# Mutating a minibinder against an Mrr domain protein

A tyrosine, with its broad ring and polar tip, follows a lysine, a valine and an isoleucine along a helical stretch near the start of the target's chain. The target is a type IV Mrr restriction endonuclease domain-containing protein from Gammaproteobacteria, and the sequence may be just one domain of it.

Target sequence: MSWAQYEKVCEKILKYLFPNDLHGWHSQKRTDDGLNRYDYVCRVRPTTEFWKFVIDHLDSRYVLFEFKNYSGRIKQGQILTTEKYLLERGLRRMAIIMTRVGAEPHAVAMTQGAMREQGKLMLIVNDEKVCEMLHMKERGEDPTDCLFEIADNFLLTLPR

Starting binder, a 75-residue minibinder: MKKKNISLAEKLEEKLKSNGSVASKAKELIDEYGPEIADIDIEDLIDEIDNSEGSPKFIKYARLVLLLMPIFLKQ

Here is the predicted structure of the unmutated complex.
């Protein structure tokens, strides 16, 4: 599957999961790894407790979606570009980084540093978690509970 | 989407309802259906996602594409 196909599928899934939660899907062209790629910035509405947390406690009007179509774990270089974007733009204190299998320890450490030092929350969401959210939606459950669990685990385990 | 690809995709999805993690199910599919999976046109599955708007079929095809992506993304 090409990067364009992966990004298209991820966008459709996210729109299916969060149809009333996220608005203003603004695509952005990226060249951070020598390939033309797009990510999305969405305006958040306070539709669930998770999205209220994003607005009220992170002071984030927008969320960035990154789509990392690597067969292996993502590395700290992929986190640096996301962190730079969040630091350079206002009201964007949260990113959801869609990955196939997750991130290497150095990349995780970088996301932890961004939260501790700058209050920027970068959640890494792998294919298994996306499938779980789809299953929750099918059962009539709230898929943002999956995201909230990821965020809580991340925040509760931040190293000093 | 070609009728052959839809039938195979449905068989693979039914197999994925068995016990186990997403990763172990993907490995089982590769081991059992590897040659047949290589014949799947991922564009056809993506078209089914586009055509299944908010129906239970959307969730099925979306999950199937995600589980098969490691096969189609080989470096």
């Amino acid at each position: 599957m090409s990067w364009a196909q992966y990004e298209k599928v991820c966008e459709k899934i996210l729109k299916y999961l969060f149809p009333n939660d996220l608005h203003g899907w603004h695509s952005q062209k990226r060249t951070d790894d020598g390939l033309n790629r797009y990510d999305y910035v969405c305006r958040v509405r306070p539709t669930t407790e998770f999205w209220k947390f994003v607005i009220d406690h992170l002071d984030s009007r927008y969320v960035l979606f990154e789509f990392k179509n690597y067969s292996g774990r993502i590395k700290q270089g992929q986190i640096l570009t996301t962190e730079k974007y969040l630091l350079e733009r206002g009201l964007r204190r949260m990113a959801i980084i869609m990955t196939r299998v997750g991130a290497e320890p150095h990349a995780v450490a970088m996301t932890q540093g961004a939260m501790r030092e700058q209050g920027k929350l970068m959640l890494i969401v792998n294919d298994e978690k996306v499938c779980e959210m789809l299953h929750m939606k099918e059962r009539g459950e709230d898929p943002t509970d999956c995201l909230f669990e990821i965020a809580d685990n991340f925040l509760l385990t931040l190293p000093r | 989407m070609k009728k052959k690809n839809i039938s195979l995709a449905e068989k693979l999805e039914e197999k994925l309802k068995s016990n186990g993690s997403v990763a172990s199910k993907a490995k089982e599919l590769i081991d059992e259906y590897g040659p047949e999976i290589a014949d799947i046109d991922i564009e056809d599955l993506i078209d089914e996602i586009d055509n299944s708007e908010g129906s239970p079929k959307f969730i099925k095809y979306a999950r199937l594409v995600l589980l098969l992506m490691p096969i189609f993304l080989k470096q």

All structures and changes in binding here are computed, not measured. The starting binder has no reliably predicted placement on the target. Each trial mutates the running best and is compared with it, and a mutation carries forward only if it improves on that design.

## Trial 1: I42Y

Problem: In your view, is the I42Y variant a gain or a loss for binding?

Solution: Seemingly neither; the prediction is a wash. Tyrosine puts an aromatic ring in place of Ile42 in the binder's fourth helix, but finds no lasting contact with the target. The starting design remains the running best.

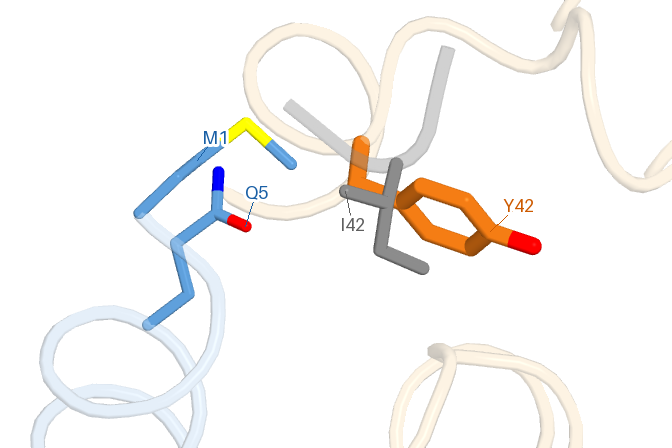
I42Y near the target's Met1 and Gln5, with the old side chain gray, the new one orange and target residues blue. The close-ups each come from a single predicted structure, whose polar contacts are dashed; only those that persist from model to model count as bonds in the text.

## Trial 2: I42L

Problem: How would you characterise the binding outcome of I42L?

Solution: Predicted binding is about unchanged. Leucine keeps the size and hydrophobicity of isoleucine while moving its branch, and the binder's placement stays uncertain.

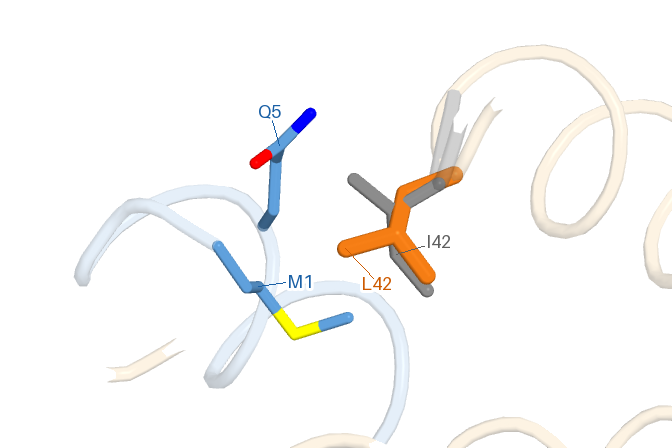
I42L with the target's Met1 and Gln5.

## Trial 3: P70D

Problem: Is binding lost with P70D?

Solution: Yes, predicted binding declines. Pro70 lies in the binder's fifth helix, where a proline cannot donate the usual backbone hydrogen bond. Aspartate can, but it is charged and a poor helix former itself. Neither design docks reliably, so contacts cannot explain the decline.

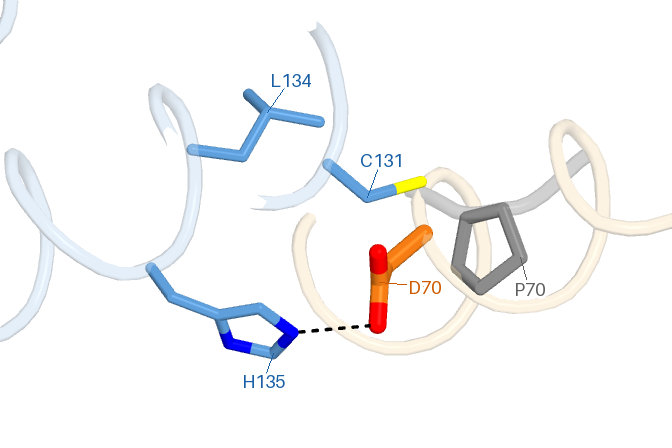
P70D with the target's Cys131, Leu134 and His135, the old binder overlaid on the new pose.

## Trial 4: A62P

Problem: Is the binder with A62P weaker or stronger?

Solution: Weaker, by prediction. Alanine suits a helix well, and proline probably distorts the fifth helix here. There is no dependable pose in which to check this.

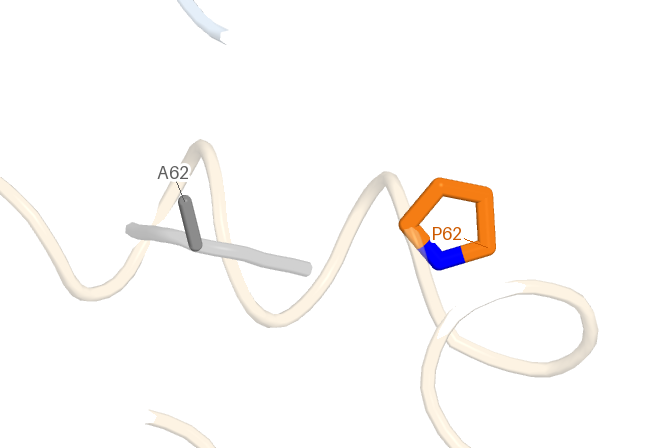
A62P, the old binder overlaid on the new pose, with no target residue near enough to draw.

## Trial 5: F58K

Problem: How does F58K change binding to the target?

Solution: It erodes predicted binding. The fifth helix trades an aromatic ring for a flexible, positive side chain. It may thereby lose useful hydrophobic surface, although the pose is uncertain both before and after.

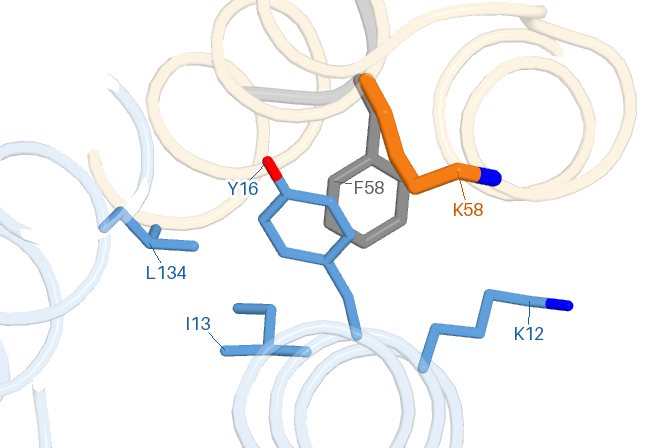
F58K with the target's Lys12, Ile13, Tyr16 and Leu134.

## Trial 6: L66I

Problem: What's the verdict on L66I?

Solution: Neutral, with predicted binding much the same. Ile66, in the fifth helix, rests against the target's Ile13, Asp127, Val130 and Cys131. This mostly nonpolar patch suits an aliphatic side chain, but the contacts bring no clear advantage, and the binder keeps Leu66.

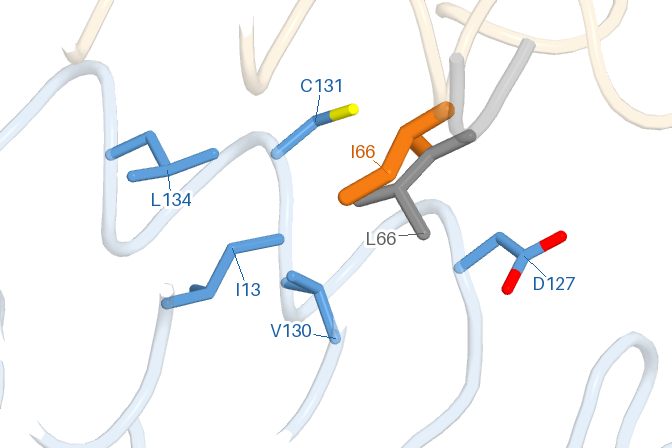
L66I with the target's Ile13, Asp127, Val130, Cys131 and Leu134.

## Trial 7: G54K

Problem: Would you call the G54K variant a gain or a loss for binding?

Solution: Seemingly a loss, as modelled. Gly54 sits in the loop before the fifth helix, which may need backbone angles that glycine reaches more easily than lysine. No reliable pose offers an explanation at the interface.

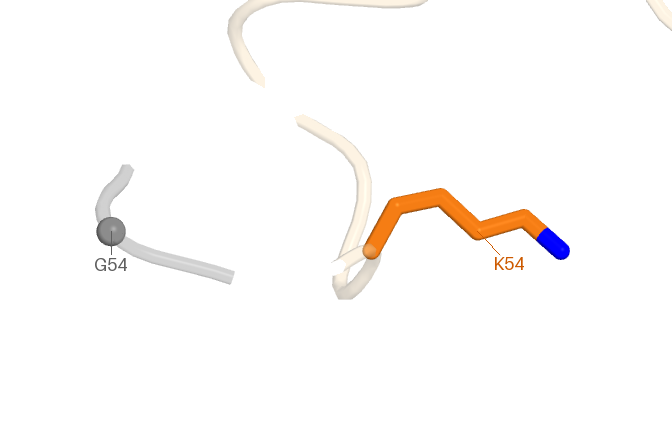
G54K, the old binder overlaid on the new pose, with no target residue in range.

## Trial 8: V65M

Problem: How is the binding outcome of V65M best characterised?

Solution: Computed binding is essentially unchanged. The longer methionine reaches from the fifth helix to the target's Met1, a compatible nonpolar partner, without evident benefit. Val65 stays.

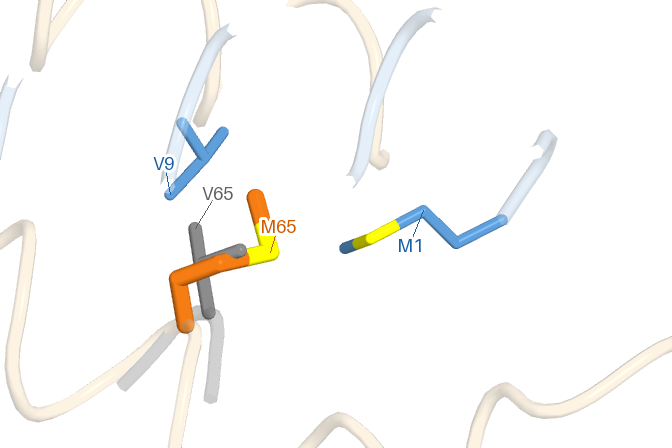
V65M with the target's Met1 and Val9.

## Trial 9: E43S

Problem: Is binding lost with E43S?

Solution: No, it is roughly preserved in the prediction. Serine removes a negative charge from the fourth helix, and the binder still has no settled placement. The starting design is still the running best.

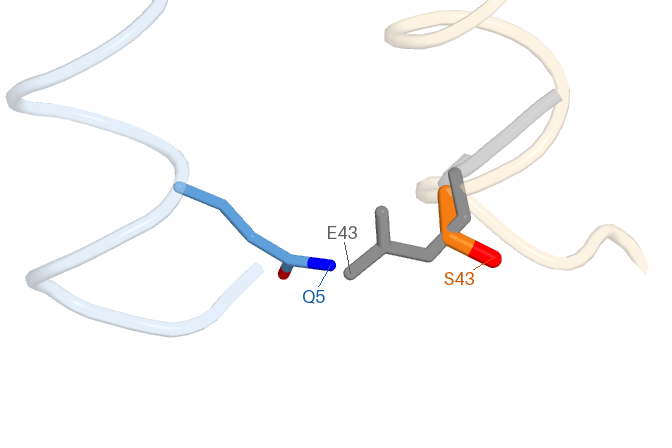
E43S with the target's Gln5.

## Trial 10: P70M

Problem: Is the binder with P70M weaker or stronger?

Solution: Much stronger, the prediction says. The binder now settles on the target, with Met70 lying against the target's Asp127 and Glu128. Removing proline may let the fifth helix form more regularly, but that cannot be the whole reason, since aspartate fares worse than proline. Methionine probably succeeds because it also favors helices and brings no negative charge to these acidic neighbors. P70M becomes the running best.

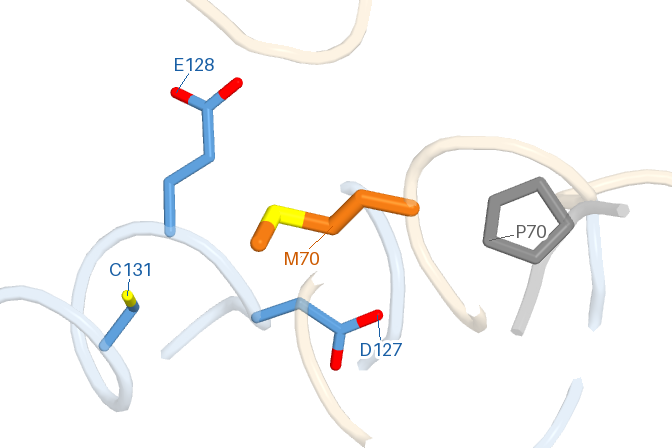
P70M with the target's Asp127, Glu128 and Cys131, the old binder overlaid on the new pose.

## Trial 11: L16R

Problem: Briefly, how does L16R change binding to the target?

Solution: It sharply erodes predicted binding. The binder's Leu16, in its first helix, has no persistent target contact, yet with arginine there the reliable pose disappears. The leucine may support the binder's own fold, which a long, charged side chain would disturb.

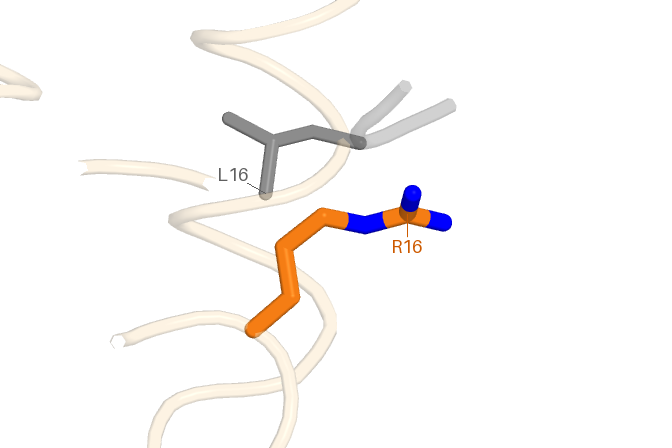
L16R, the variant overlaid on the earlier design's pose, with no target residue close enough to show.

## Trial 12: F72R

Problem: What's the verdict on F72R?

Solution: Neutral; modelled binding hardly moves. Neither Phe72 nor Arg72, late in the fifth helix, holds a contact with the target, which may be why so drastic a swap is tolerated. Phe72 is retained.

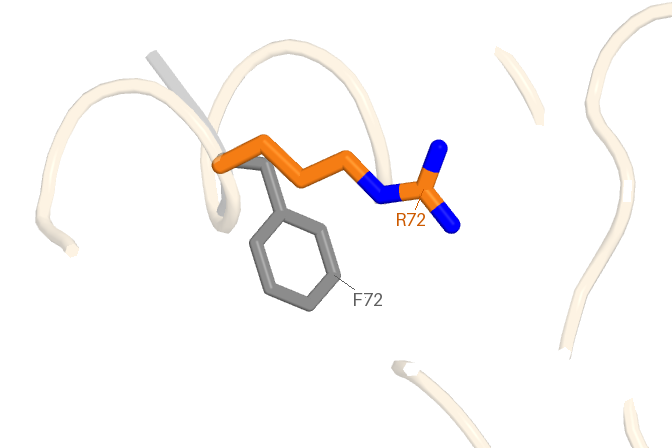
F72R, with no target residue near enough to draw.

## Trial 13: E43D

Problem: Do you expect the E43D variant to be a gain or a loss for binding?

Solution: Seemingly neither, as computed. The binder's Glu43 hydrogen-bonds to the target's Gln5, and the shorter aspartate does the same. Either carboxylate can accept a bond from the glutamine amide. The running best still carries only P70M.

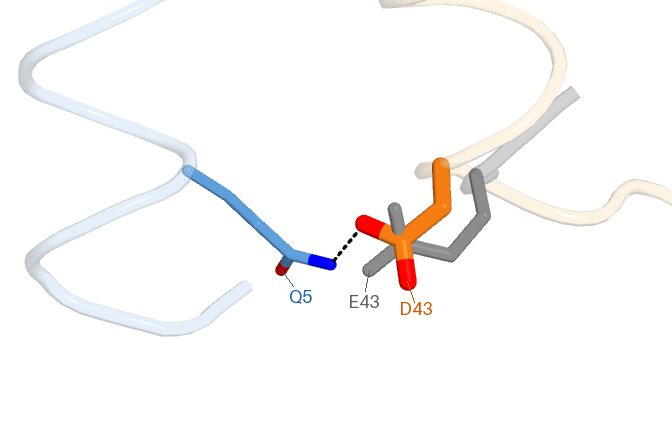
E43D with the target's Gln5.

## Trial 14: K74L

Problem: How would you characterise the binding outcome of K74L?

Solution: Predicted binding improves. Lys74, near the binder's C-terminus, has no regular target partner, and Leu74 only grazes the target's Ser71. More happens elsewhere. The binder's Val22 gains packing against the target's Asp127 and a backbone hydrogen bond to Glu128. The salt bridge to the target's Lys8 passes from the binder's Asp50 to Glu43, while the binder's Arg63 loses its packing with Leu134 and its salt bridge with Glu138.

The benefit may therefore come from a shift in how the binder sits, more than from leucine's own contact. The running best is now P70M/K74L.

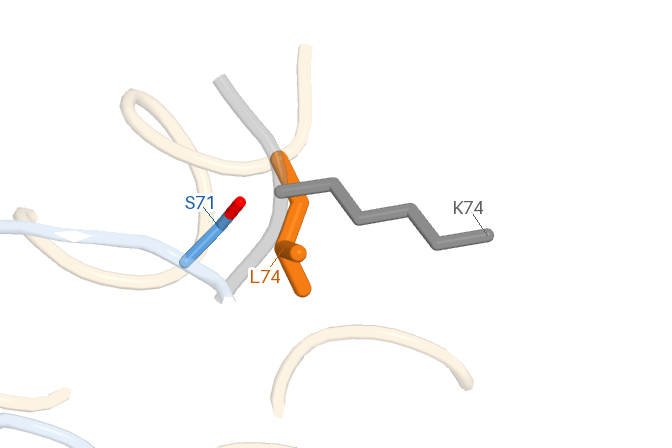
K74L with the target's Ser71.

## Trial 15: I46L

Problem: Is binding lost with I46L?

Solution: No, the prediction shows a gain. Ile46, in the fourth helix, lies against the target's Gln5, Lys8, Val9 and Lys12, whereas Leu46 touches only Gln5. Meanwhile the binder's Glu53 forms a salt bridge with the target's Lys12, and Ser55 makes a backbone hydrogen bond to Tyr16. The binder's Glu43, Phe58 and Arg63 lose their links to Lys8, Leu134 and His135, respectively.

Leucine's different branching plausibly lets the neighboring loop settle against the target, so a residue can touch less and still help. The running best becomes I46L/P70M/K74L.

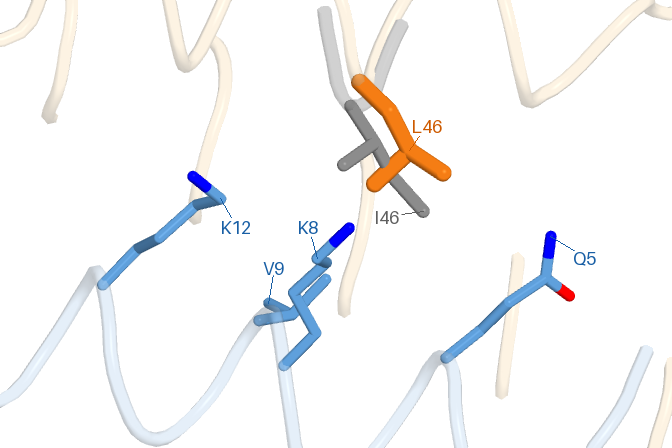
I46L with the target's Gln5, Lys8, Val9 and Lys12.

## Trial 16: L16R

Problem: On this running best, is the binder with L16R weaker or stronger?

Solution: Far weaker, by prediction. Neither side chain at binder position 16 keeps hold of the target, but the interface rearranges. The binder's Val22, Ile49 and Ser55 lose their contacts with the target's Asp127, Lys12 and Tyr16, respectively. A new salt bridge from the binder's Lys25 to Glu128 does not compensate, nor does packing of Ile59 with Lys137 and Arg63 with Leu134. A structural role for Leu16 again seems likely.

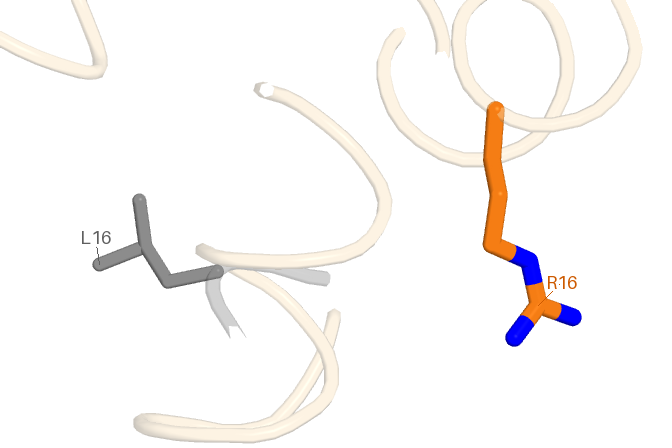
L16R, the old binder overlaid on the new pose, with no target residue in range.

## Trial 17: M69L

Problem: How does M69L change binding to the target?

Solution: It severely erodes predicted binding. Met69, in the fifth helix, nestles against the target's Gln5, Tyr6 and Val9, while Leu69 retains only Tyr6. The binder's Val22 also leaves Asp127, and Ser55 loses its backbone hydrogen bond to Tyr16. Hydrophobicity alone seems insufficient here, as methionine's long, flexible chain probably fits where a branched one cannot. Met69 stays.

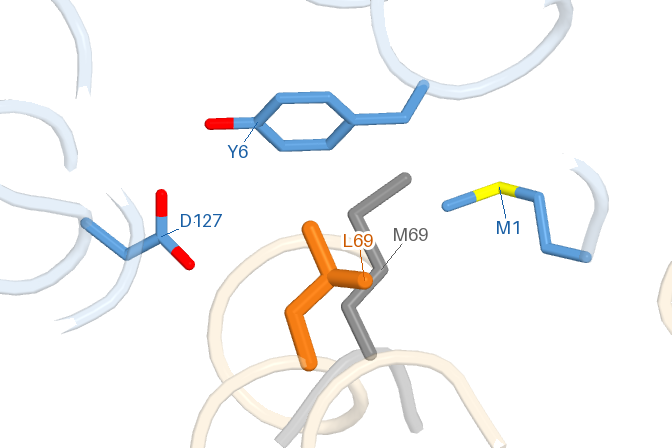
M69L with the target's Met1, Tyr6 and Asp127, the old binder overlaid on the new pose.

## Trial 18: S18N

Problem: What's the verdict on S18N?

Solution: Strongly unfavorable, with much weaker predicted binding. Position 18 is in the loop after the binder's first helix and has no stable target contact with either residue. Even so, the binder's Val22, Glu43 and Ile49 part from the target's Asp127, Gln5 and Lys12, respectively, while Lys25, Leu46 and Arg63 pick up Glu128, Met1 and Leu134. Serine may help shape the loop, but the contacts do not reveal the cause.

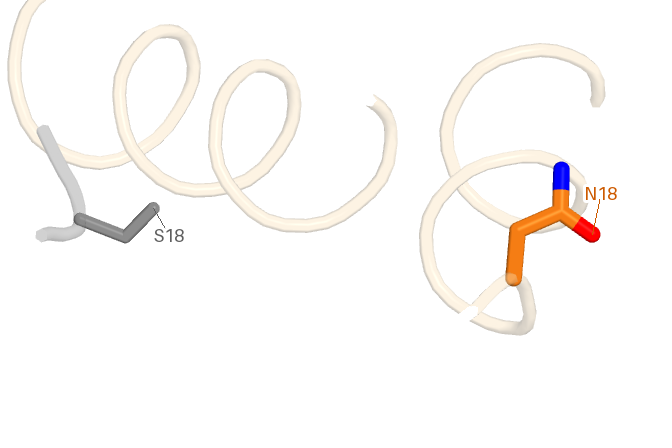
S18N, the old binder overlaid on the new pose, with no target residue close enough to show.

## Trial 19: I59V

Problem: In your view, is the I59V variant a gain or a loss for binding?

Solution: Seemingly a wash, as predicted. Valine is a carbon smaller than Ile59 but, from the fifth helix, meets the same target residues: Tyr16, Leu134 and Glu138. The binder's Arg63 gains packing with Cys131 and His135, plus a hydrogen bond to the latter. Its Glu53, Ser55 and Leu66 lose their links to Lys12, Tyr16 and Val130, respectively. These changes appear to balance, and Ile59 stays.

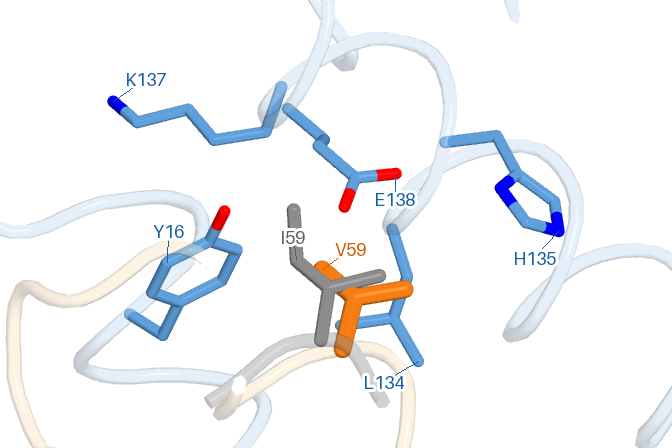
I59V with the target's Tyr16, Leu134, His135, Lys137 and Glu138.

## The final design

The best design overall is I46L/P70M/K74L. It is predicted to bind far better than the start, and its interface is modelled with confidence.

Final sequence: MKKKNISLAEKLEEKLKSNGSVASKAKELIDEYGPEIADIDIEDLLDEIDNSEGSPKFIKYARLVLLLMMIFLLQ

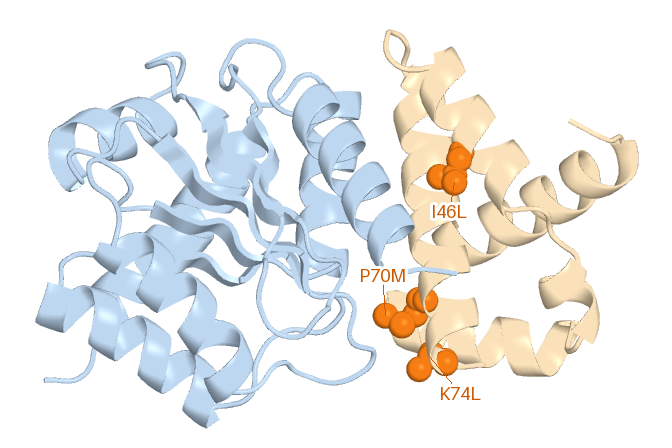
The final complex, with the target pale blue, the binder pale orange and the side chains that differ from the start as orange spheres.

## What this target wants from a binder

The predictions favor a hydrophobic face on the binder's fifth helix. Phe58 covers the target's Lys12, Ile13 and Tyr16, and Ile59, for which valine serves about as well, meets Tyr16, Leu134 and Glu138. Small Ala62 sits against Ile13, and Val65 against Val9. Leu66 touches Ile13 and Val130 and makes a backbone hydrogen bond to Arg100. Position 69 prefers methionine against Gln5, Tyr6 and Val9. Position 70 prefers it too, and in the final pose rests against Arg100. Phe72 now reaches Met1, Leu73 lies across Asn69, Tyr70, Ser71 and Arg100, and leucine is favored over lysine at 74.

Alongside this face, the models pair the target's polar groups with acidic binder residues: Asp50 and Glu53 with Lys12, and Glu43 with Gln5. The binder's Ser55 adds a backbone hydrogen bond to Tyr16. Aliphatic side chains complete the interface, with the binder's Val22 against Asp127, Ile42 against Met1, Ile49 against Lys12, and Leu46, favored over isoleucine, against Gln5.

The predictions disfavor proline at binder positions 62 and 70, aspartate at 70, lysine at 54 or 58, and leucine at 69. They also favor keeping the binder's Leu16 and Ser18, whose replacement is costly even though neither holds a contact with the target.